Researcher: The target is 7,8-dihydroneopterin aldolase from a Gammaproteobacteria bacterium.

Target sequence: MDKIFLKNLRLLTRIGLFEWEKQIEQIIRIDLEVGFDISKAAETDNVDYSLDYKSLSNSIKDYVSDNKHELIETLIENIANLVLVKFKVEYITISISKPGAIRDSEDVGITITRSKKSPT

Starting minibinder: GREVQLNFFALDPNSARVQVADGDDLREVEIDVPEEDFKENRKEVIVKALRELNYSEEDIKSAKVEEAKWFENEENGMAVFYVKLKIQ

Here is the predicted structure of the unmutated complex.
């Protein structure tokens, strides 16, 4: 399955259970890939058969702007569902991380994979 | 002027990770800074962060602190310093 990816989307949001996390916004990083057959866009050289990357990015930005969550677990599940429902993709693998959370690491976060064809 | 937010995450006694939000410009750097300087040398810490983030000396000179908060002894062991600046 061909994949389309978006790496290092940085967003400013309020997230987390600690008091400072409730009072200030922090930068989070989102990485994702989606299963999408690119062959028809390539054969036709026609953007109408491709995934609209700007719309994908903006949908995620708008969701995060409009919806605040305490848990990254809830945020990442809801973004995954939004992408699966709104964009005709076979699956999504998405990671959300807080770059400032652990000393001497680049990031710490959660990665999930979800598909619209999953039985659950 | 424009508003600029700095988040400092002091994860060990001698360094901090700094996030800057300046409109749509979201960046991150590390700086060498003793944790006590967030209380004792606040202005110098802010200036050091802005220089590491490549702000001009003119912007740094014009920067005024509009809000500052210090979160000490958080349950995760982190110290967090939040600053909102106005830059002319």
């Amino acid at each position: 399955m061909d994949k389309i990816f978006l790496k290092n989307l940085r967003l400013l949001t309020r997230i987390g259970l600690f008091e400072w996390e409730k009072q200030i916004e922090q930068i989070i990083r989102i990485d994702l890939e989606v299963g999408f057959d690119i062959s028809k866009a390539a054969e036709t050289d026609n953007v109408d058969y491709s995934l609209d990357y700007k719309s994908l990015s903006n949908s995620i930005k708008d969701y995060v702007s409009d919806n605040k969550h305490e848990l990254i677990e809830t945020l990442i599940e809801n973004i995954a569902n939004l992408v699966l429902v709104k964009f005709k993709v076979e699956y999504i693998t998405i990671s959300i991380s807080k770059p400032g959370a652990i000393r001497d690491s680049e990031d710490v976060g959660i990665t999930i994979t979800r598909s619209k064809k999953s039985p659950t | 002027g424009r508003e600029v937010q700095l988040n400092f995450f002091a994860l060990d006694p001698n360094s901090a990770r700094v996030q800057v939000a300046d409109g749509d410009d979201l960046r991150e750097v590390e700086i060498d800074v003793p944790e006590e300087d967030f209380k004792e040398n606040r202005k110098e810490v802010i200036v050091k962060a802005l220089r590491e983030l490549n702000y001009s000396e003119e912007d740094i000179k014009s920067a005024k602190v509009e809000e500052a908060k210090w979160f000490e002894n958080e349950e995760n062991g982190m110290a967090v310093f939040y600053v909102k600046l106005k830059i002319q």

Modeller: All structures and binding effects here are inferred by computation rather than observed.

Researcher: What does Q5N/N7V do to the starting binder?

Modeller: Predicted binding is about the same, so the starting design stays the parent. Both hydrogen bonds to the backbone of target E25 disappear. New contacts may compensate: binder V7 rests against target I24, and binder R17 forms salt bridges with target E106 and D107.

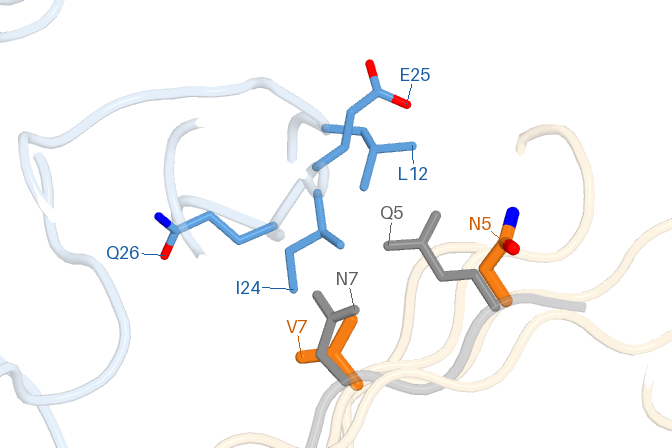
Q5N/N7V near target I24 and E25, with old side chains gray, new ones orange and target residues blue. Here and below, any dashes link polar atoms that lie close in one sampled model; the discussion ignores those that don't recur across predictions.

Researcher: And N7M/F9A/E30L/V80L?

Modeller: Predicted binding is much weaker, with no reliable placement of the binder. In the parent, F9 and V80 touch target W20, N7 bonds to target E25, and E30 pairs with target R103. Disturbing any of these could be responsible.

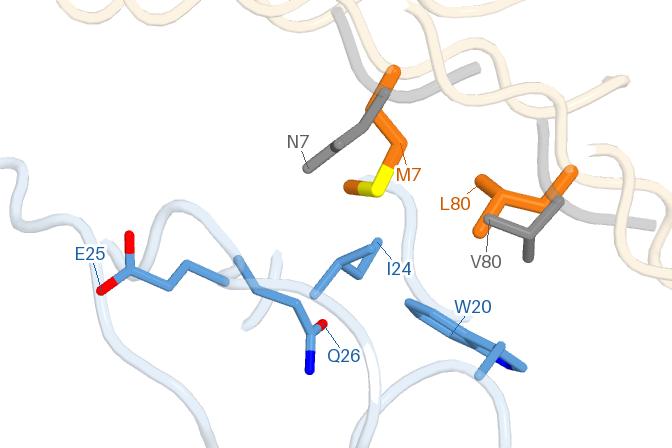
N7M/V80L near target W20, I24 and E25.

Researcher: How does E28R/K69R fare?

Modeller: It is predicted to diminish binding. Binder R69 keeps the hydrogen bond to target Q23. Binder R28 trades packing against target P99 for a salt bridge to D107, but lies near target R29, where repulsion may outweigh that gain.

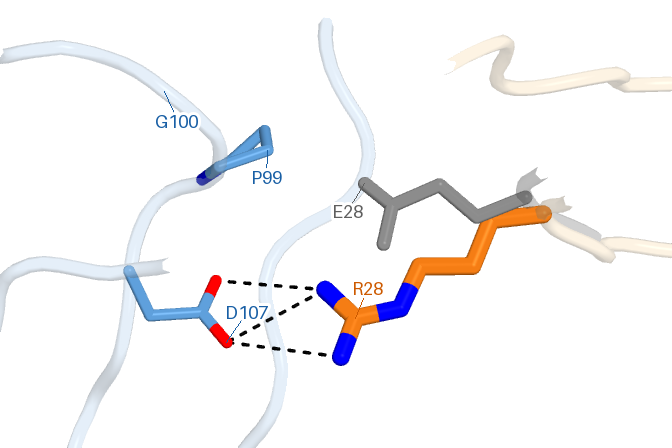
E28R near target P99, G100 and D107.

Researcher: What about F9L/D12P/F71Q/E75W?

Modeller: Predicted binding is far weaker, and the bound arrangement is uncertain. The binder loses two rings that meet target W20 and an aspartate that pairs with target R103. Proline may also distort the first strand.

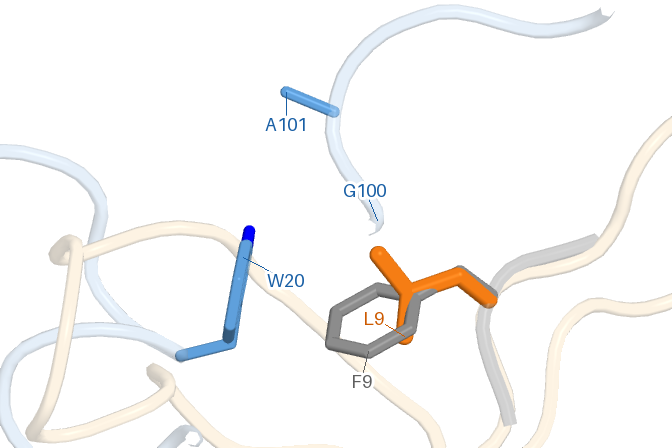
F9L laid onto the parent's pose, near target W20, G100 and A101.

Researcher: What happens with L26I/E75F?

Modeller: Predicted binding is much weaker. On the binder's third strand, I26 keeps the backbone hydrogen bond to target R10 but loses target L11, perhaps because isoleucine branches closer to the backbone. Binder F75 only grazes target F18, which glutamate packs against in the parent.

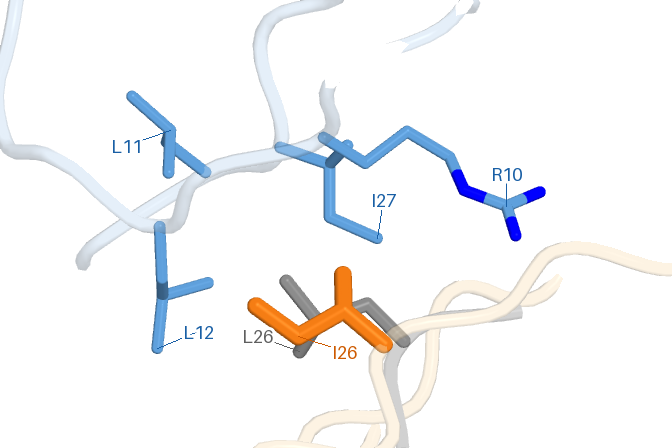
L26I near target R10, L11, L12 and I27.

Researcher: And Q19Y/L26Y/E28W/F71V?

Modeller: This design is predicted to diminish binding. The binder shifts, possibly to accommodate the new rings. Its Y19 and W28 form hydrogen bonds with target E106, but the bonds from binder positions 19 and 26 to target I27 and R10 are lost.

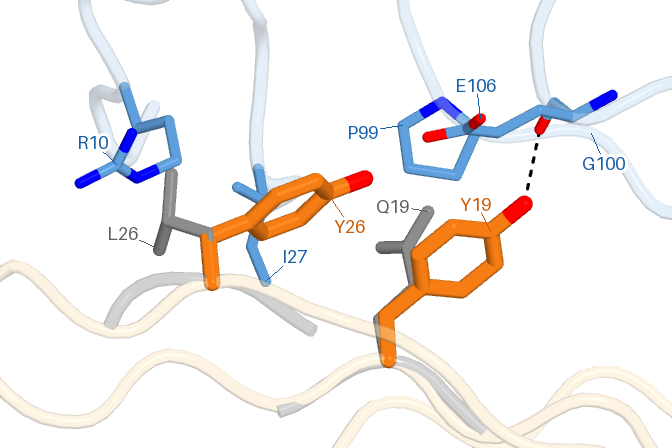
L26Y/Q19Y near target R10, I27, P99 and E106, with the parent laid onto the new pose.

Researcher: What does N41K/M78N do?

Modeller: Predicted binding is much stronger, and this becomes the parent. Where binder M78 rests against target A101, N78 hydrogen-bonds to the backbone of target G100 and packs against I102 and R103. A short amide seems to suit this target loop's available backbone. Binder N76 also gains a bond to the backbone of target E19, and binder E28 a salt bridge to target R29. Binder position 41 makes no lasting contact either way, so M78N is the likelier cause, though it is not isolated.

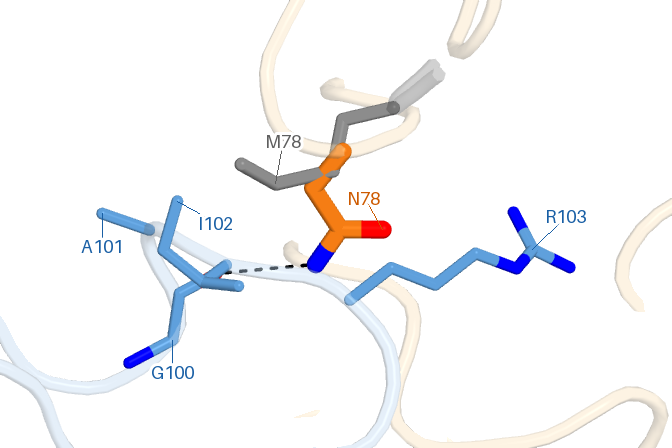
M78N near target G100, A101, I102 and R103.

Researcher: How does N76S/A79V compare with that parent?

Modeller: Predicted binding is weaker. Binder S76 loses the bond to target E19 and packing against W20, probably for lack of reach. Nearby, binder N78 lets go of target G100 and I102. Binder position 79 hardly meets the target with either residue.

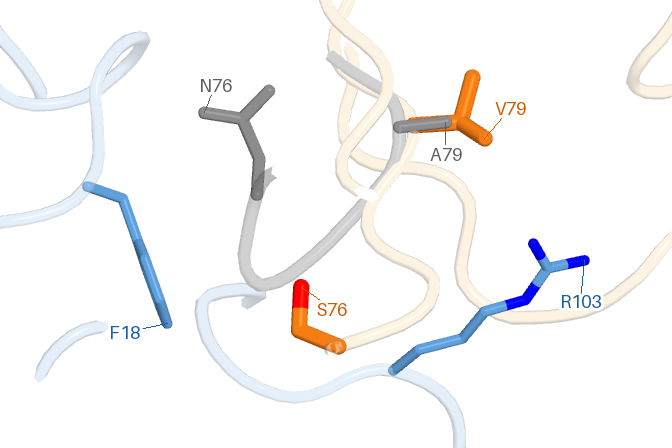
N76S/A79V near target F18 and R103, with the parent laid onto the new pose.

Researcher: And F71V/N76L?

Modeller: These substitutions are predicted to diminish binding greatly. Binder F71 spans target E19, W20 and Q23, whereas valine reaches only W20. Binder L76 touches target F18, but its side chain cannot hydrogen-bond to E19.

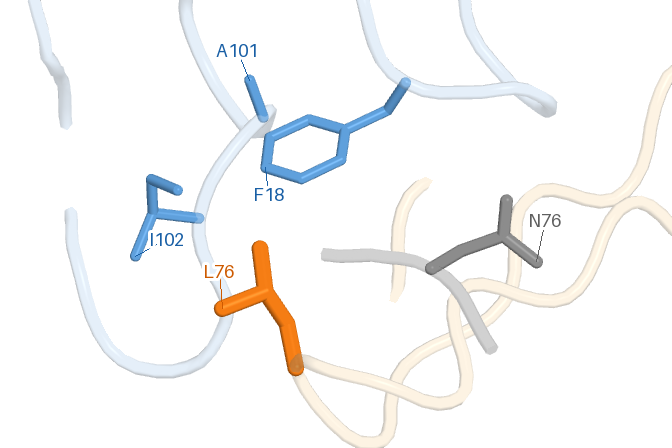
N76L near target F18, A101 and I102, with the parent laid onto the new pose.

Researcher: What comes of F9L/V20Y/E35Y/V80M?

Modeller: Predicted binding is weaker. Binder L9 and M80 still meet target W20, but position 9 no longer reaches target G100. In the binder's helix, Y35 gives up the parent's salt bridge to target R103. Either loss could matter, while binder position 20 stays peripheral.

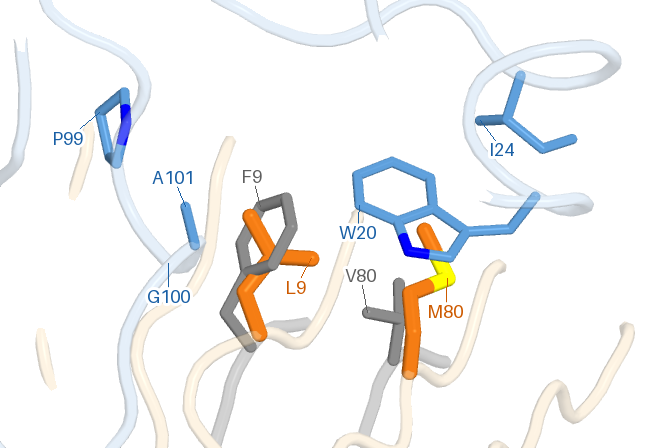
F9L/V80M near target W20, I24 and G100.

Researcher: What about A10D/N78L/V80L/Y82D?

Modeller: Predicted binding is far weaker, and no dependable complex emerges. Leucine cannot reproduce the bond from binder N78 to target G100, and aspartate seems a poor replacement for binder Y82 against hydrophobic target I24.

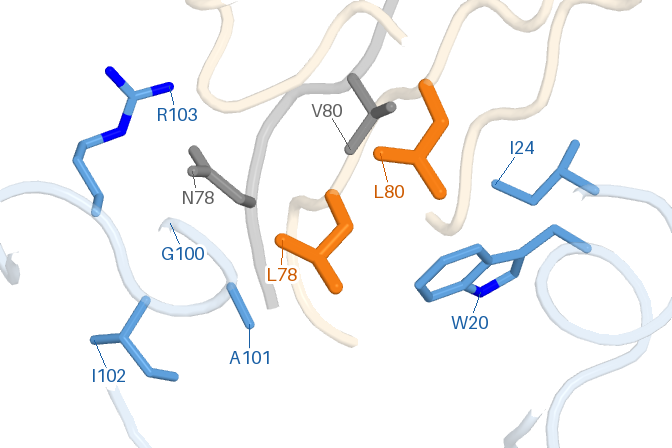
N78L/V80L near target W20, G100, I102 and R103.

Researcher: How does N7L/N76M fare?

Modeller: It is predicted to diminish binding. Binder L7 gains packing against target W20, I24 and Q26, and binder M76 meets target F18. However, binder positions 7, 76 and 78 all lose their hydrogen bonds to the target backbone, which the hydrophobic contact apparently cannot repay.

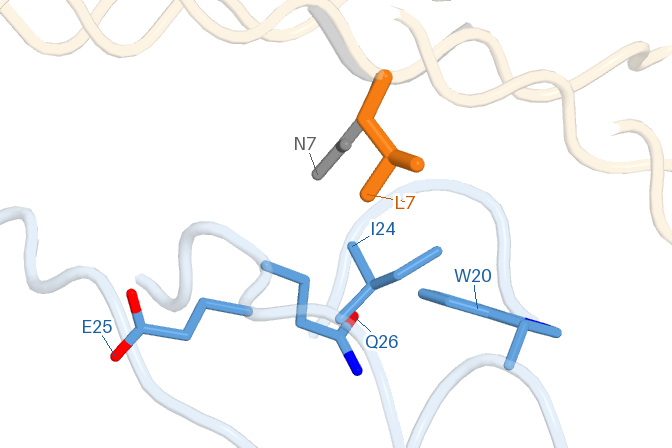
N7L near target W20, I24, E25 and Q26.

Researcher: And Q5F/R17Y/E35L/F71H?

Modeller: Predicted binding is much weaker. Binder F5 and L35 lose the polar links to target E25 and R103. Binder Y17 touches target G100 instead of P99 and E106, while binder H71 retains only target W20. With binder N76 also losing its hold, no single cause stands out.

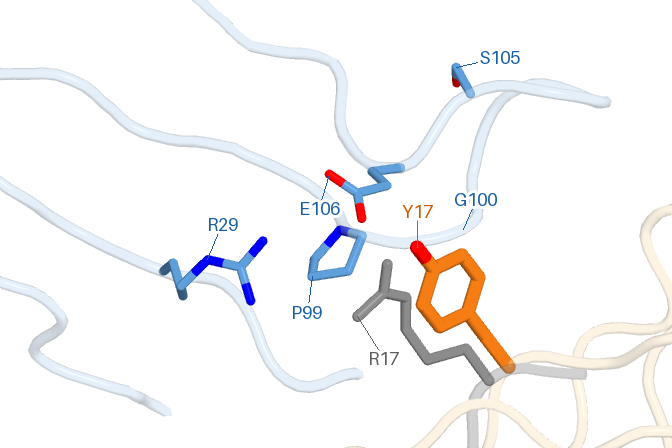
R17Y near target R29, P99, G100 and E106.

Researcher: What does L26A/R27E/F71Y/V80L do?

Modeller: It is predicted to diminish binding sharply, leaving the binder's position unresolved. Alanine is probably too small to replace binder L26 across target R10, L11, L12 and I27, though the other substitutions may contribute.

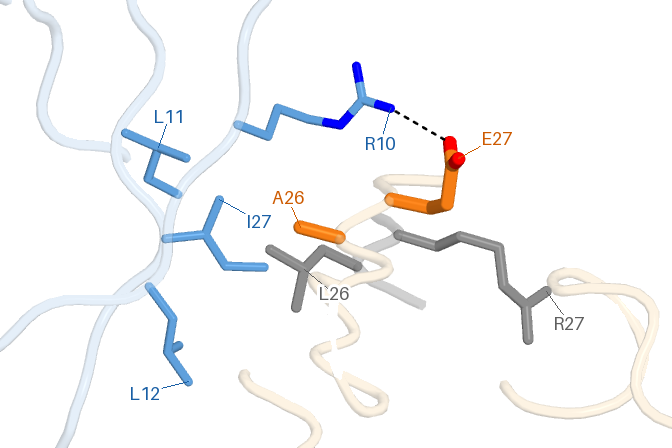
L26A/R27E near target R10, L11, L12 and I27.

Researcher: What about R17H/Y55F/W70Y/N73D?

Modeller: This design is predicted to boost binding and becomes the parent. Binder H17 keeps the packing against target P99 and, although it loses the bond to target E106, removes a positive charge near target R29. In the binder's loop, D73 turns a glancing contact with target R103 into packing and a salt bridge. Both plausibly improve charge matching, but their effects cannot be separated. Binder positions 55 and 70 have no persistent target contact before or after.

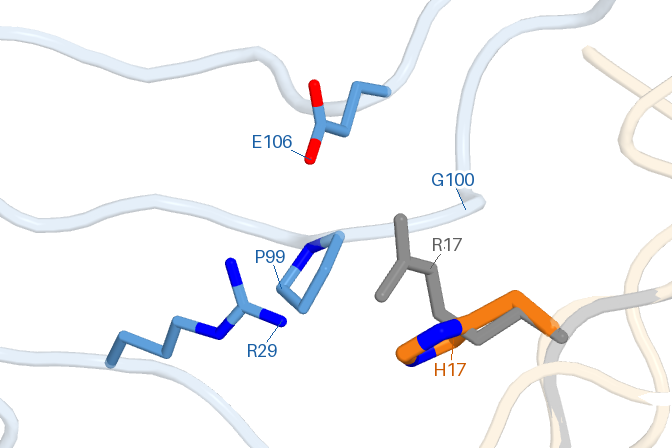
R17H near target R29, P99, G100 and E106.

Researcher: How does F9V/N76G compare?

Modeller: Predicted binding is far weaker. Binder V9 keeps target G100 but loses W20. Binder G76 has no side chain to pack against target F18 and W20 or bond to E19. Glycine may also loosen the binder's loop, since D73, G77 and N78 all lose contacts.

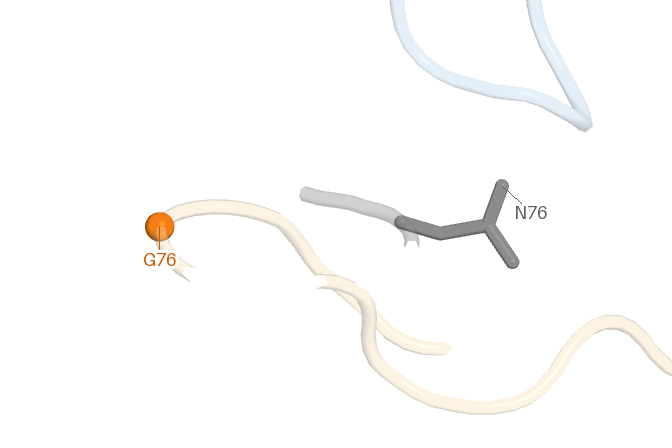
N76G with the parent laid onto the new pose and no target residue close enough to draw.

Researcher: And F9Y/R27F?

Modeller: The pair is predicted to diminish binding greatly. The local contacts do not explain it: binder Y9 keeps its packing and adds a hydrogen bond to target Q26, while binder position 27 remains marginal. Elsewhere, binder D73 loses its salt bridge to target R103, which may contribute.

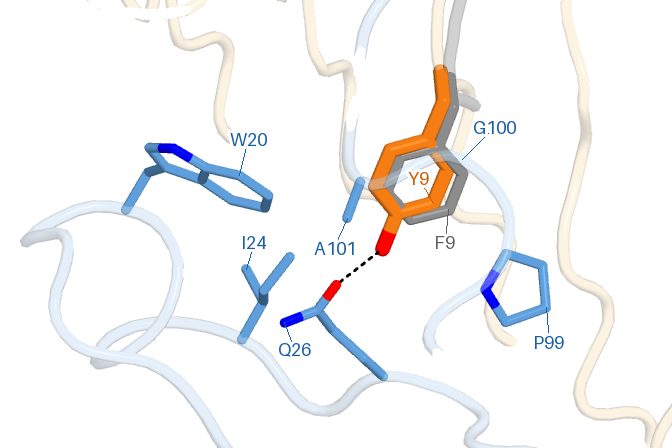
F9Y near target W20, Q26 and G100.

Researcher: What happens with F9V/N78Q?

Modeller: Predicted binding is much weaker. Binder Q78 still bonds to target G100 but no longer packs against I102 and R103, suggesting that the amide's reach matters. Binder V9 may share responsibility, this time keeping target W20 and losing G100.

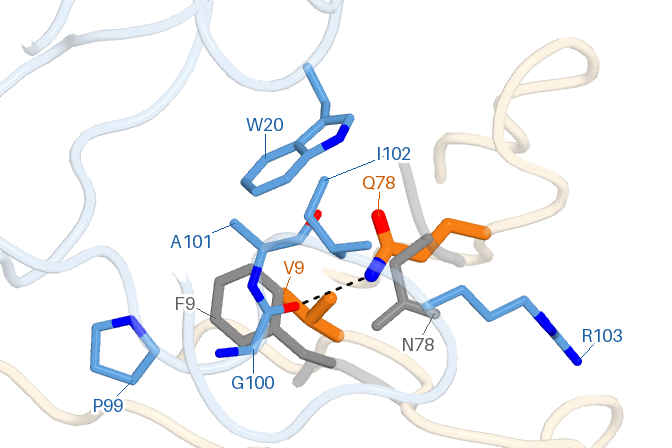
F9V/N78Q near target W20, G100, I102 and R103.

Researcher: What about A21Q/R27A/E75K/N76S?

Modeller: Predicted binding is far weaker. Binder S76 keeps target F18 but loses W20 and E19, and the binder's hydrogen bonds to target E25 and R10 also vanish. Those losses seem the likeliest explanation, since binder Q21 still meets target L12, and positions 27 and 75 scarcely engage in the parent.

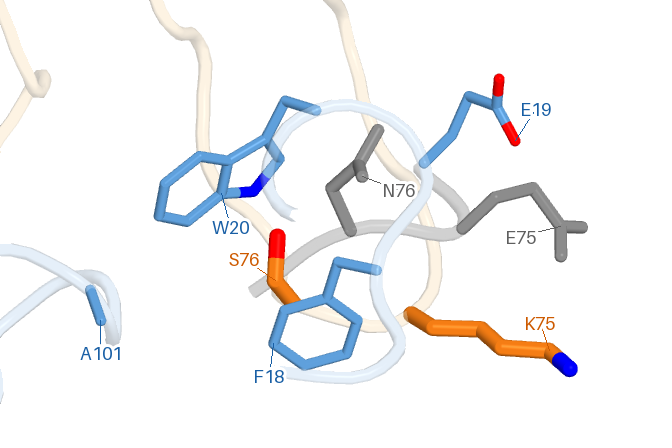
E75K/N76S near target F18, E19 and W20.

Researcher: Which design is best overall?

Modeller: The one carrying N41K/M78N and R17H/Y55F/W70Y/N73D. Its predicted binding is much stronger than the starting design's, and its interface is modelled with confidence.

Final sequence: GREVQLNFFALDPNSAHVQVADGDDLREVEIDVPEEDFKEKRKEVIVKALRELNFSEEDIKSAKVEEAKYFEDEENGNAVFYVKLKIQ

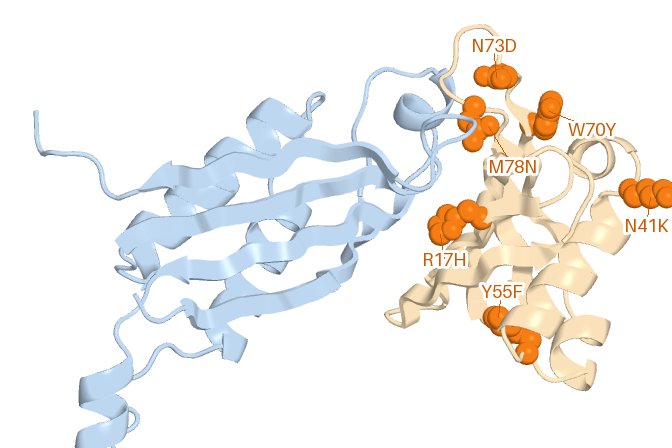
The final complex, with the target pale blue, the binder pale orange and side chains that differ from the start as orange spheres.

Researcher: What does this target want from a binder?

Modeller: The predictions favor short amides in the binder's loop, with N76 bonding to the backbone of target E19 and N78 to that of G100, both packing as well. They favor phenylalanine at binder positions 9 and 71, alongside V80, around target W20, and leucine at 26 against target R10, L11 and L12. Binder Q5, N7 and Q19 add bonds to the target backbone, though the first two appear replaceable. Acidic side chains seem to suit the target's arginines: binder D73 and E35 at R103, and binder E28 at R29, with a mostly neutral histidine at binder position 17.

The predictions argue against placing positive charge near target R29, resizing the binder's hydrophobic anchors, or swapping its loop asparagines at 76 and 78 for shorter, longer or hydrophobic residues. Because the substitutions come in groups, each of these preferences remains an inference.